# A nanobody against a carboxymuconolactone decarboxylase-like protein

The surface this nanobody covers is a patch of helices and connecting loops, where acidic side chains lie among prolines, leucines and other nonpolar groups. It belongs to a carboxymuconolactone decarboxylase-like domain-containing protein from the Bacteroidota/Chlorobiota group. Every structure here, and every gain, loss or tie in binding, is computed rather than measured.

Target sequence: MPESFAEHQERVREMAREKYPFIPNQIRVLNEHSPAAAETYIATMNAIEDGELAPHEREAVILAISRYNDCHYCARTHAFLGSEAGLSNDAIEAIHRGGLPEEPRLRALVQATRILLDKRGWLDREDIETLDRRSVSRTDLYEINVLIGLKIFSNYVNHVARTEVDEPITQAPNIQEMWPVVGKMKWQGEGEAPKTTYR

Starting nanobody: EVQLVESGGGVVQPGGSLRLSCAASGFTISKNWMSWVRQAPGKGPEWVSYIQRKYGKARYADSVKGRFTISRDNSKNTLYLQMNSLRPEDTALYYCAKPYELLRLKGLNLSSQGTLVTVSS

The two are predicted to dock like this:
């Protein structure tokens, strides 16, 4: 028997409950209109978690992407998740301000992320060699690119939906400690469209 | 319900050793990245070590590399941290984590769990 739309939505809820302690609002907004899109997010995140980037490294990359794209939801949610994965408050706040964390590995990953975004992947030989000298391998670059694709997808969904940050996250003690920084970012496009900086 | 119970902490002189244990229930440790995280007095959390879920490959913070060893016993659903050549800056509350659930499950850091390591000269 073919799966119905509603049955697909419920299967996505089961996937989300297995992966997350609660169903994130980002998944709820996706699943309301496209269980296929919601499933794609969960499945892709599950797959990349088998890669070489450690959880705190992935969170630093995700924060950099989400700040670059001005995703209010993801920047705050991944400030929480980054803290849970062991990122220091200083690292999270630095990335959130558009700066760099002090730890050399995280700094190099955030730099690589921004270069990839700025150039839309068009790294030349010198770029690759410079990143390699900073211990950012070809494997790291490919996994960062997976995260870029995935977070552009979810960042843009959150822009369209104006997804609200989940209440358990906004009330978490580690987020409250960083709220003077992570809570101040004004969402672009809410009544004021951001300028196009690409093309 | 996910539950993690840490043990093995204590007071030790610089250069000493300790072995921390983390008994897991409510999930299978071999299906997850598992980690050790520490929190020194007055500081935020700091990752110490991960064991990669797919291949079981160990990862370490530079500050502990060569001195600490993460391992797991899947038959006992238990994670370990062998800490050698301990230094005063290793003093912290240590806790294991299934990433993304550490702080949410406790509501507040350290309300129920963790094992204190004190390295004093």
């Amino acid at each position: 028997m073919p799966e119905s739309f509603a049955e697909h939505q419920e299967r996505v809820r089961e996937m989300a409950r297995e992966k997350y302690p609660f169903i994130p609002n980002q998944i709820r907004v996706l699943n309301e209109h496209s269980p296929a899109a919601a499933e794609t997010y969960i499945a892709t995140m599950n797959a990349i978690e088998d890669g070489e980037l450690a959880p705190h490294e992935r969170e630093a990359v995700i924060l950099a992407i989400s700040r670059y794209n001005d995703c209010h939801y993801c920047a705050r949610t991944h400030a929480f998740l980054g803290s849970e994965a062991g990122l220091s408050n200083d690292a999270i706040e630095a990335i959130h301000r558009g700066g760099l964390p002090e730890e050399p590995r995280l700094r190099a990953l955030v730099q690589a992320t921004r270069i990839l975004l700025d150039k839309r992947g068009w790294l030349d030989r010198e770029d690759i060699e410079t990143l390699d000298r900073r211990s950012v391998s070809r494997t790291d670059l490919y996994e960062i690119n997976v995260l870029i694709g995935l977070k552009i997808f979810s960042n843009y969904v959150n822009h369209v939906a104006r997804t609200e940050v989940d209440e358990p996250i906004t009330q978490a003690p580690n987020i409250q400690e960083m709220w003077p920084v992570v809570g101040k970012m004004k969402w672009q496009g809410e009544g004021e469209a951001p300028k196009t900086t690409y093309r | 319900e996910v539950q993690l119970v840490e043990s093995g902490g204590g007071v030790v002189q610089p250069g000493g050793s300790l072995r921390l244990s983390c008994a897991a229930s409510g999930f299978t440790i071999s299906k997850n990245w598992m980690s050790w995280v520490r929190q020194a007095p007055g500081k935020g959390p700091e990752w110490v070590s991960y064991i990669q879920r797919k291949y079981g490959k160990a990862r370490y913070a530079d500050s502990v590399k060569g001195r600490f060893t993460i391992s797991r016993d899947n038959s006992k659903n238990t994670l370990y941290l062998q800490m050698n050549s301990l230094r005063p800056e290793d003093t912290a509350l240590y806790y294991c984590a299934k990433p993304y659930e550490l702080l949410r499950l406790k509501g507040l850091n350290l309300s129920s769990q963790g094992t204190l390591v004190t390295v004093s000269s």

Numbering runs sequentially along each chain, without an antibody scheme; CDR1, CDR2 and CDR3 are the nanobody's binding loops. Each candidate is made from the working design, the best so far, and replaces it only if predicted to bind better.

## CDR3 near the target's Glu59 and Glu84

Does methionine in place of the binder's Leu103 reduce its hold on the target?

Result: No, the predicted hold is essentially unaffected. Leucine rests against target Glu84 and hydrogen-bonds to it through the backbone, whereas methionine only grazes target Pro21. An unfavorable pairing of binder Asp62 with target Glu103 also disappears, perhaps offsetting the loss. Leucine stays.

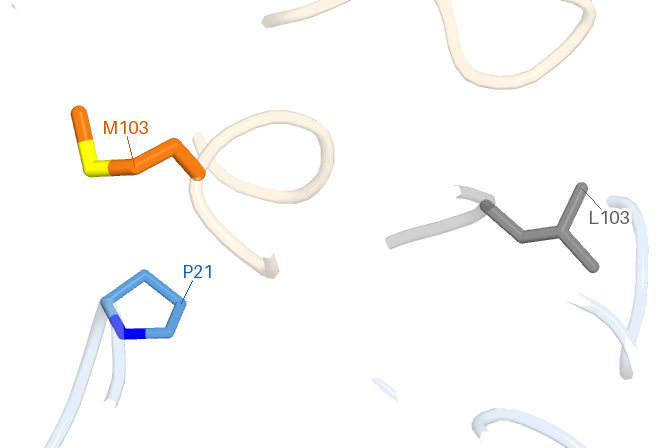
Methionine (orange) in place of Leu103 (gray, overlaid on the new pose), beside target Pro21 (blue). Here and below, any dashes link polar atoms that lie close in one sampled model; the text counts only contacts that most of the models share.

Should glutamate in place of the binder's Tyr100 be avoided?

Result: Yes, predicted binding drops sharply. Tyrosine lies against target Glu59 and Leu81 and hydrogen-bonds to Glu59. The variant cannot be placed reliably, so its contacts are unknown, but losing the ring and bringing a negative charge near Glu59 are plausible costs.

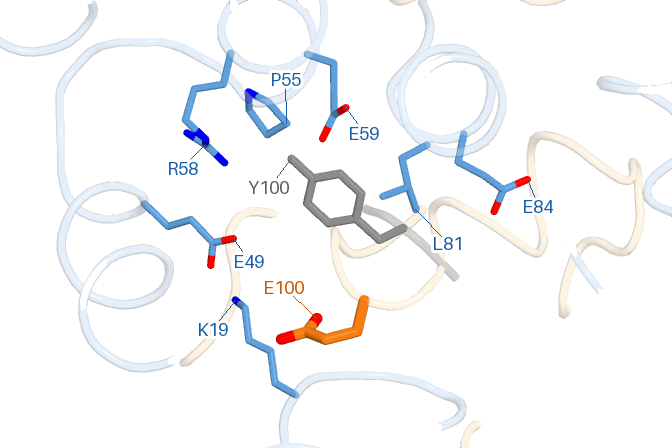
Glutamate in place of Tyr100, overlaid on the earlier pose near target Arg58, Glu59, Leu81 and Glu84.

Does the candidate with valine in place of Tyr100 bind more tightly than the working design?

Result: No, it is predicted to bind less tightly. Valine keeps no lasting contact with the target, apparently being too short to reach Glu59 and Leu81 as tyrosine does. Nonpolar character alone seems insufficient, and tyrosine stays.

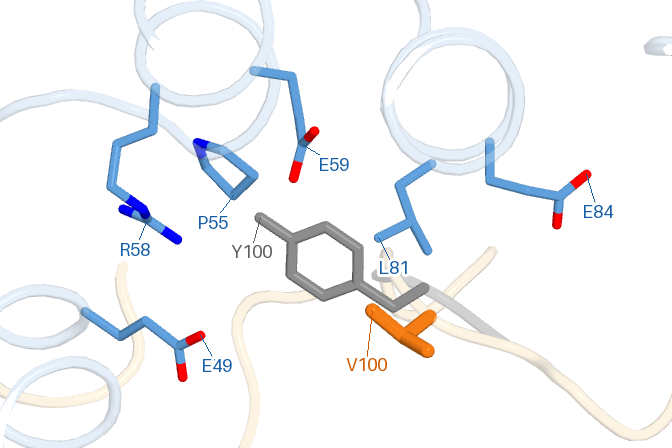
Valine in place of Tyr100, with target Pro55, Glu59 and Leu81 among the surrounding residues.

## The rims around the target's Asp50 and Pro21

With arginine in place of Lys54 and phenylalanine in place of Arg104, does the binder become less sticky toward the target?

Result: No, it is modelled as about equally sticky. In CDR2, Arg54 keeps lysine's contact with target Asp50 and adds a salt bridge. In CDR3, Phe104 gives up target Pro21 and merely brushes Glu84 and Pro168. Binder Trp47 also loses its backbone hydrogen bond with target Gly86. Gains and losses may cancel, and neither mutation is kept.

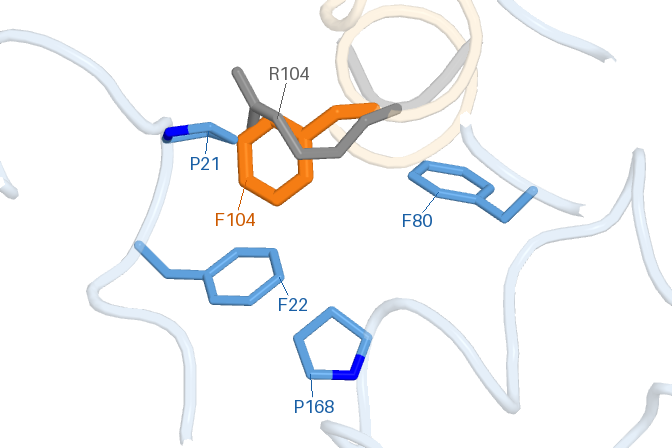
Phenylalanine in place of Arg104, near target Pro21, Phe22, Phe80 and Pro168.

Does binding stay intact with lysine in place of the binder's Arg53 and leucine in place of Arg104?

Result: Yes, predicted binding is roughly unchanged. Lys53 still touches target Glu49 and pairs with Asp50, but lacks arginine's salt bridge to Glu49 and hydrogen bond to the Asn46 backbone. Leu104 leaves target Pro21, and binder Trp47 loses hydrogen bonds to target His56 and Gly86. The contacts do not explain why these losses cost so little. The working design stands.

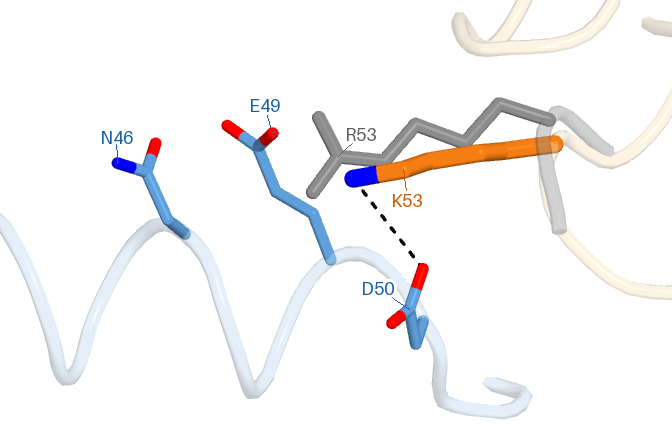
Lysine in place of Arg53, facing target Asn46, Glu49 and Asp50.

Do histidine in place of Asn32 and lysine in place of Arg53 loosen the binder's hold?

Result: No, the computed hold is much the same. Neither residue at CDR1 position 32 engages the target steadily. Lys53 gives up target Asn46 and Glu49 but lies against Asp50 and keeps that salt bridge, suggesting that either positive side chain can serve. Neither mutation is carried forward.

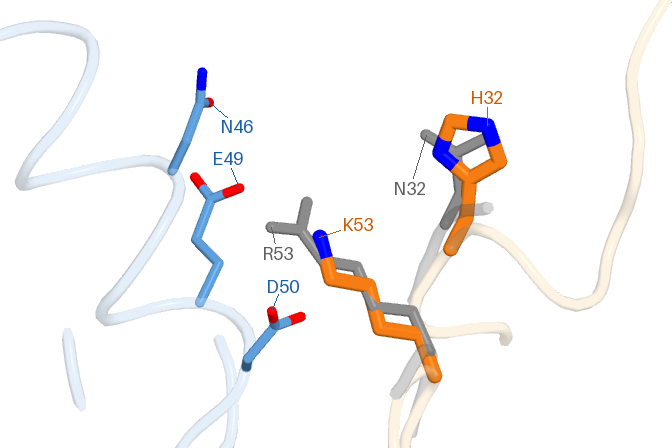
Lysine in place of Arg53 and histidine in place of Asn32, with target Asn46, Glu49 and Asp50.

Should the pairing of tyrosine in place of the binder's Lys54 and asparagine in place of Arg104 be avoided?

Result: Yes, predicted binding drops. Tyr54 hardly reaches target Asp50, where lysine rests. Asn104 trades target Pro21 for Asn174 and a hydrogen-bonded contact with Glu84, and binder Leu102 gains target Pro21 and Phe80. However, binder Trp47 loses its hydrogen bonds and Tyr50 leaves target Pro55. Removing positive charge beside an acidic surface may be the cost, though neither mutation is tested alone. Both are dropped.

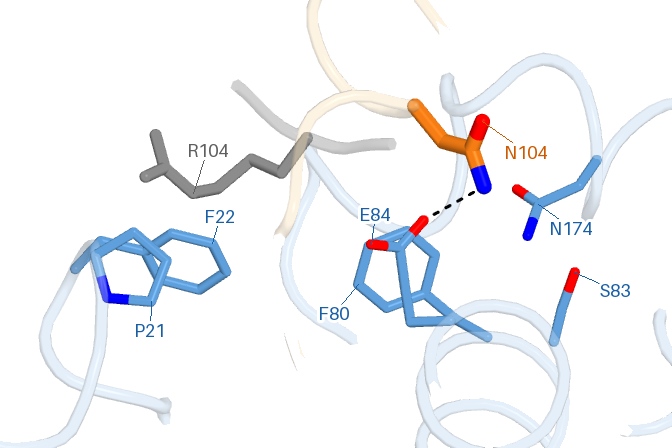
Asparagine in place of Arg104, near target Pro21, Phe80, Glu84 and Asn174.

## CDR3 along the target helix bearing Leu81

Does the candidate with tryptophan in place of Tyr100 and isoleucine in place of Leu105 bind more tightly than the working design?

Result: Yes, it is predicted to bind more tightly. The pose shifts, and tyrosine's hydrogen bond to target Glu59 gives way to a larger ring nestled among target Tyr20, Pro21, Phe22, Thr77, Leu81 and Ile169. The backbones of binder Trp100 and Glu101 now hydrogen-bond to target Glu84. Binder Val37 and Arg53 settle against target Gly86 and Asp50, respectively, while binder Trp33 loses target Leu53, Ala54 and its bond to the Glu49 backbone.

Position 105 makes no steady contact before or after, so filling this largely nonpolar pocket is the likelier explanation, although the mutations are not separated. Both enter the working design.

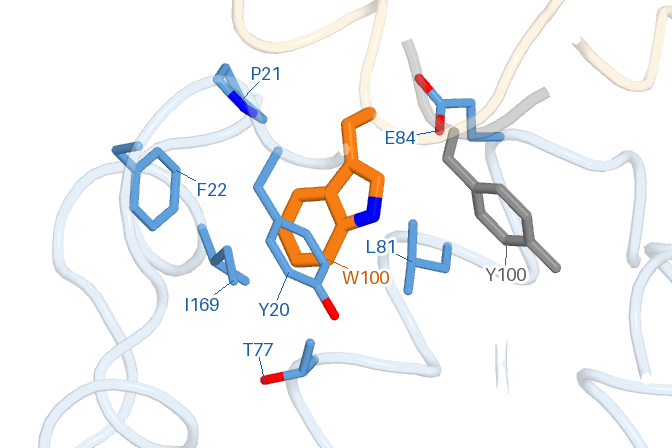
Tryptophan in place of Tyr100, among target Tyr20, Pro21, Phe22, Thr77, Leu81, Glu84 and Ile169.

With proline in place of Leu102 and glutamine in place of Arg104, does the binder become less sticky?

Result: Yes, it is modelled as less sticky. Proline still touches target Phe80 and Glu84, but the backbone hydrogen bonds from binder positions 100 to 102 to Glu84 vanish. Proline has no amide hydrogen to donate and restricts the loop's shape, which could explain this. Gln104 also loses target Pro21, so the blame may be shared. Neither is kept.

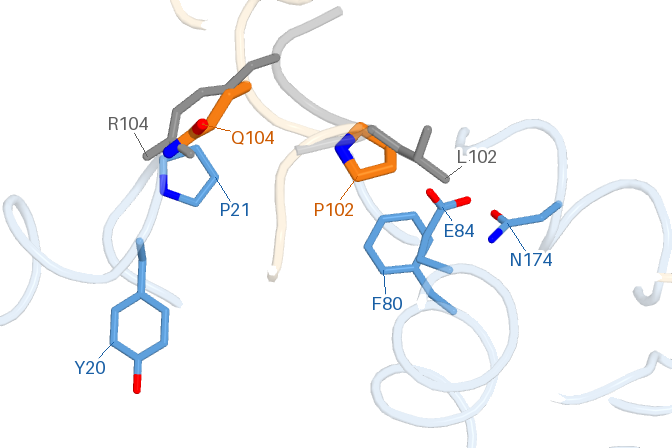
Proline in place of Leu102 and glutamine in place of Arg104, near target Pro21, Phe80 and Glu84.

Does binding stay intact with glycine in place of the binder's Trp100 and leucine in place of Arg104?

Result: No, predicted binding weakens greatly. Glycine vacates the pocket and only skims target Glu59 and Leu81, while Leu104 exchanges target Pro21 for faint contact with Phe80 and Glu84. The pose shifts, restoring some contacts of binder Trp33 and Pro99 but breaking the backbone bonds to target Glu84. Because Leu104 is tolerated in an earlier pairing, the missing ring is the stronger suspect. Both mutations are discarded.

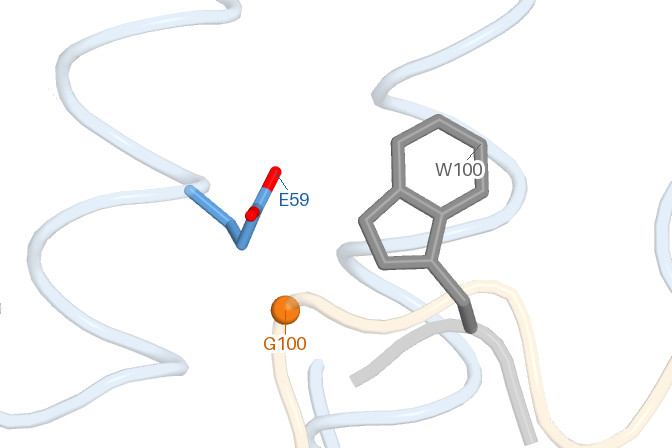
Glycine in place of Trp100 near target Glu59, with the earlier binder overlaid on the new pose.

Does asparagine in place of Gly107 reduce the binder's hold?

Result: No, the expected hold is about the same. Neither residue has a lasting target contact from this late part of CDR3, so the added amide apparently has little to offer. Glycine stays.

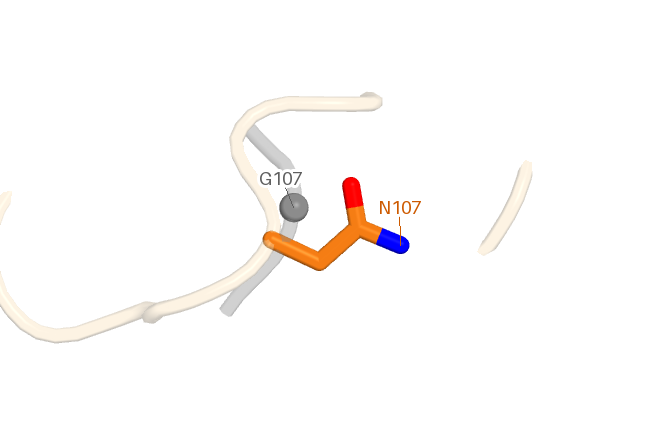
Asparagine in place of Gly107, with no target residue near enough to show.

## The binding loops across the target's acidic face

Should lysine in place of the binder's Gln52 be avoided?

Result: Yes, computed binding drops. This CDR2 glutamine hydrogen-bonds to target Glu52 and to the backbone of Asp50 and Gly51. Lysine keeps the backbone bonds and lies against Glu52 in a salt bridge, so the contacts do not explain the decline. Stripping water from a charged group may cost more than the pairing repays. Glutamine stays.

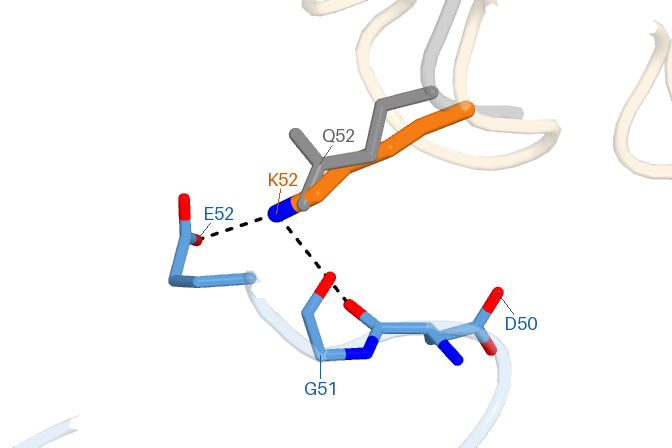
Lysine in place of Gln52, beside target Asp50, Gly51 and Glu52.

Does the candidate with serine in place of Glu101 and leucine in place of Ile105 bind more tightly than the working design?

Result: Yes, tighter binding is predicted. Serine preserves the backbone hydrogen bond to target Glu84 while removing a negative charge near it. Leu105, the starting residue restored, reaches target Pro173 where isoleucine has no steady partner, and binder Trp100 gains target Phe80. Less repulsion, better packing or both could be responsible. Both mutations are carried forward.

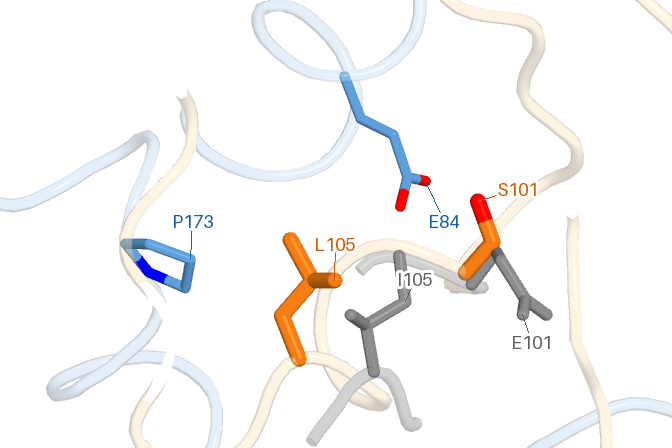
Serine in place of Glu101 and leucine in place of Ile105, with target Glu84 and Pro173.

With phenylalanine in place of Ile29, does the binder become less sticky?

Result: Yes, it is predicted to be less sticky. Neither residue at this CDR1 position engages the target steadily, yet CDR3 contacts change. Binder Trp100 trades target Phe80 for Thr77, Leu102 trades packing against target Glu84 for Pro21, Leu103 leaves target Phe22, and Ser101 adds a hydrogen bond to target Glu84. The bulkier ring may disturb the loops indirectly. Isoleucine stays.

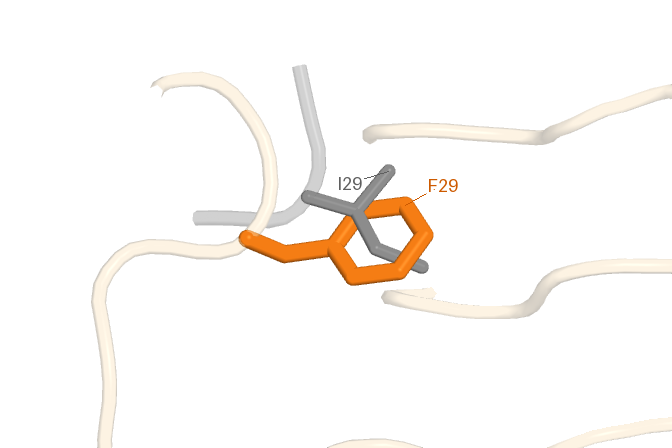
Phenylalanine in place of Ile29, with no target residue within drawing range.

Does binding stay intact with tyrosine in place of both Trp33 and Trp100 of the binder?

Result: Yes, modelled binding is about level. Tyr33 loses tryptophan's hydrogen bond to target Glu49 but still touches it and adds Pro55. Tyr100 leaves much of the pocket, keeping target Tyr20, Leu81 and the backbone bond to Glu84 while gaining Lys19 and a hydrogen bond to Glu49. The CDR3 leucines also change partners. The new contacts may compensate for the smaller rings, and the working design stands.

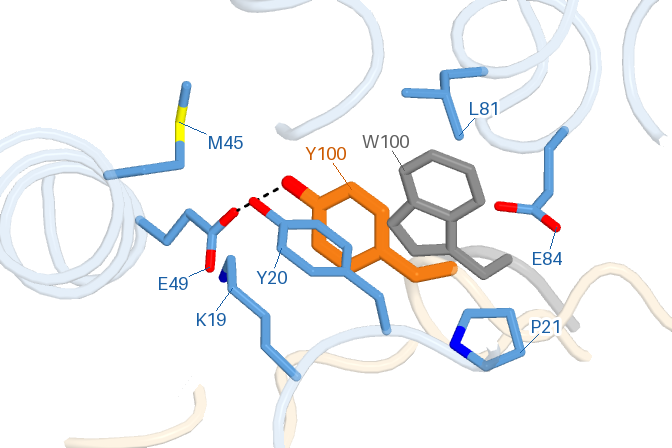
Tyrosine in place of Trp100, near target Lys19, Tyr20, Glu49, Leu81 and Glu84.

Does glycine in place of Trp33 reduce the binder's hold?

Result: No, the predicted hold becomes firmer. Glycine gives up tryptophan's packing and hydrogen bond with target Glu49 and makes no steady contact itself. Elsewhere, binder Gln52 and Arg104 gain hydrogen bonds to the backbones of target Asp50 and Tyr20, respectively, and Trp100 exchanges target Phe80 for Thr77. Removing bulk from CDR1 may let the neighboring loops settle better. The mutation is kept.

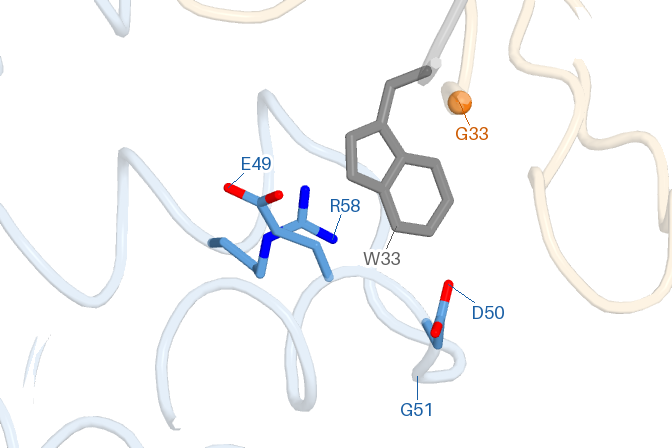
Glycine in place of Trp33, near target Glu49, Asp50, Gly51 and Arg58.

## The whole interface

The best design overall has glycine in place of Trp33, tryptophan in place of Tyr100 and serine in place of Glu101. It is predicted to bind far better than the starting nanobody, and its interface is modelled with confidence.

Final nanobody: EVQLVESGGGVVQPGGSLRLSCAASGFTISKNGMSWVRQAPGKGPEWVSYIQRKYGKARYADSVKGRFTISRDNSKNTLYLQMNSLRPEDTALYYCAKPWSLLRLKGLNLSSQGTLVTVSS

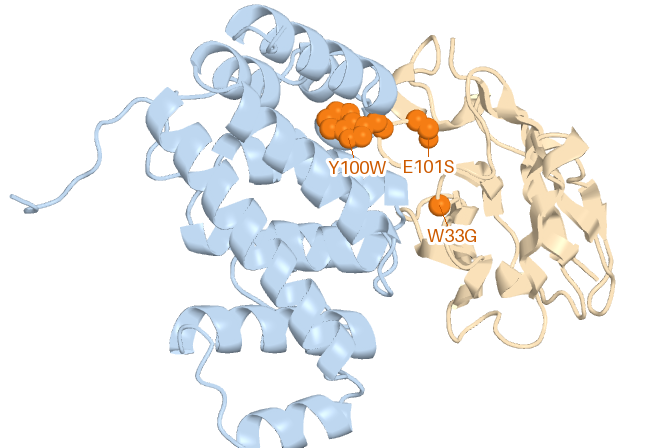
The final complex, with the target pale blue, the binder pale orange and side chains that differ from the start as orange spheres.

The predictions favor a large aromatic residue at binder position 100. Tryptophan fills the target pocket around Pro21, Phe22, Leu81 and Ile169, and tyrosine does comparably when paired with Tyr33. The backbone of binder positions 100 to 102 should remain free to hydrogen-bond to target Glu84. The favored loop also has small, neutral Ser101 together with Leu105, and nonpolar Leu103 against target Pro21, Phe22 and Phe80. In this setting, glycine is preferred to tryptophan at binder position 33.

In CDR2, the predictions favor neutral, hydrogen-bonding Gln52 and accept lysine or arginine at positions 53 and 54, facing target Asp50. Binder Lys57 and Arg59 form salt bridges with target Glu52 and Glu57, while binder Val37, Pro45, Trp47 and Tyr50 cover the target around Pro55, His56 and Gly86, though no candidate tests these positions.

The predictions argue against small or acidic residues at binder position 100, lysine at 52 and phenylalanine at 29. On the weaker evidence of paired mutations, they also discourage proline at 102 and tyrosine at 54.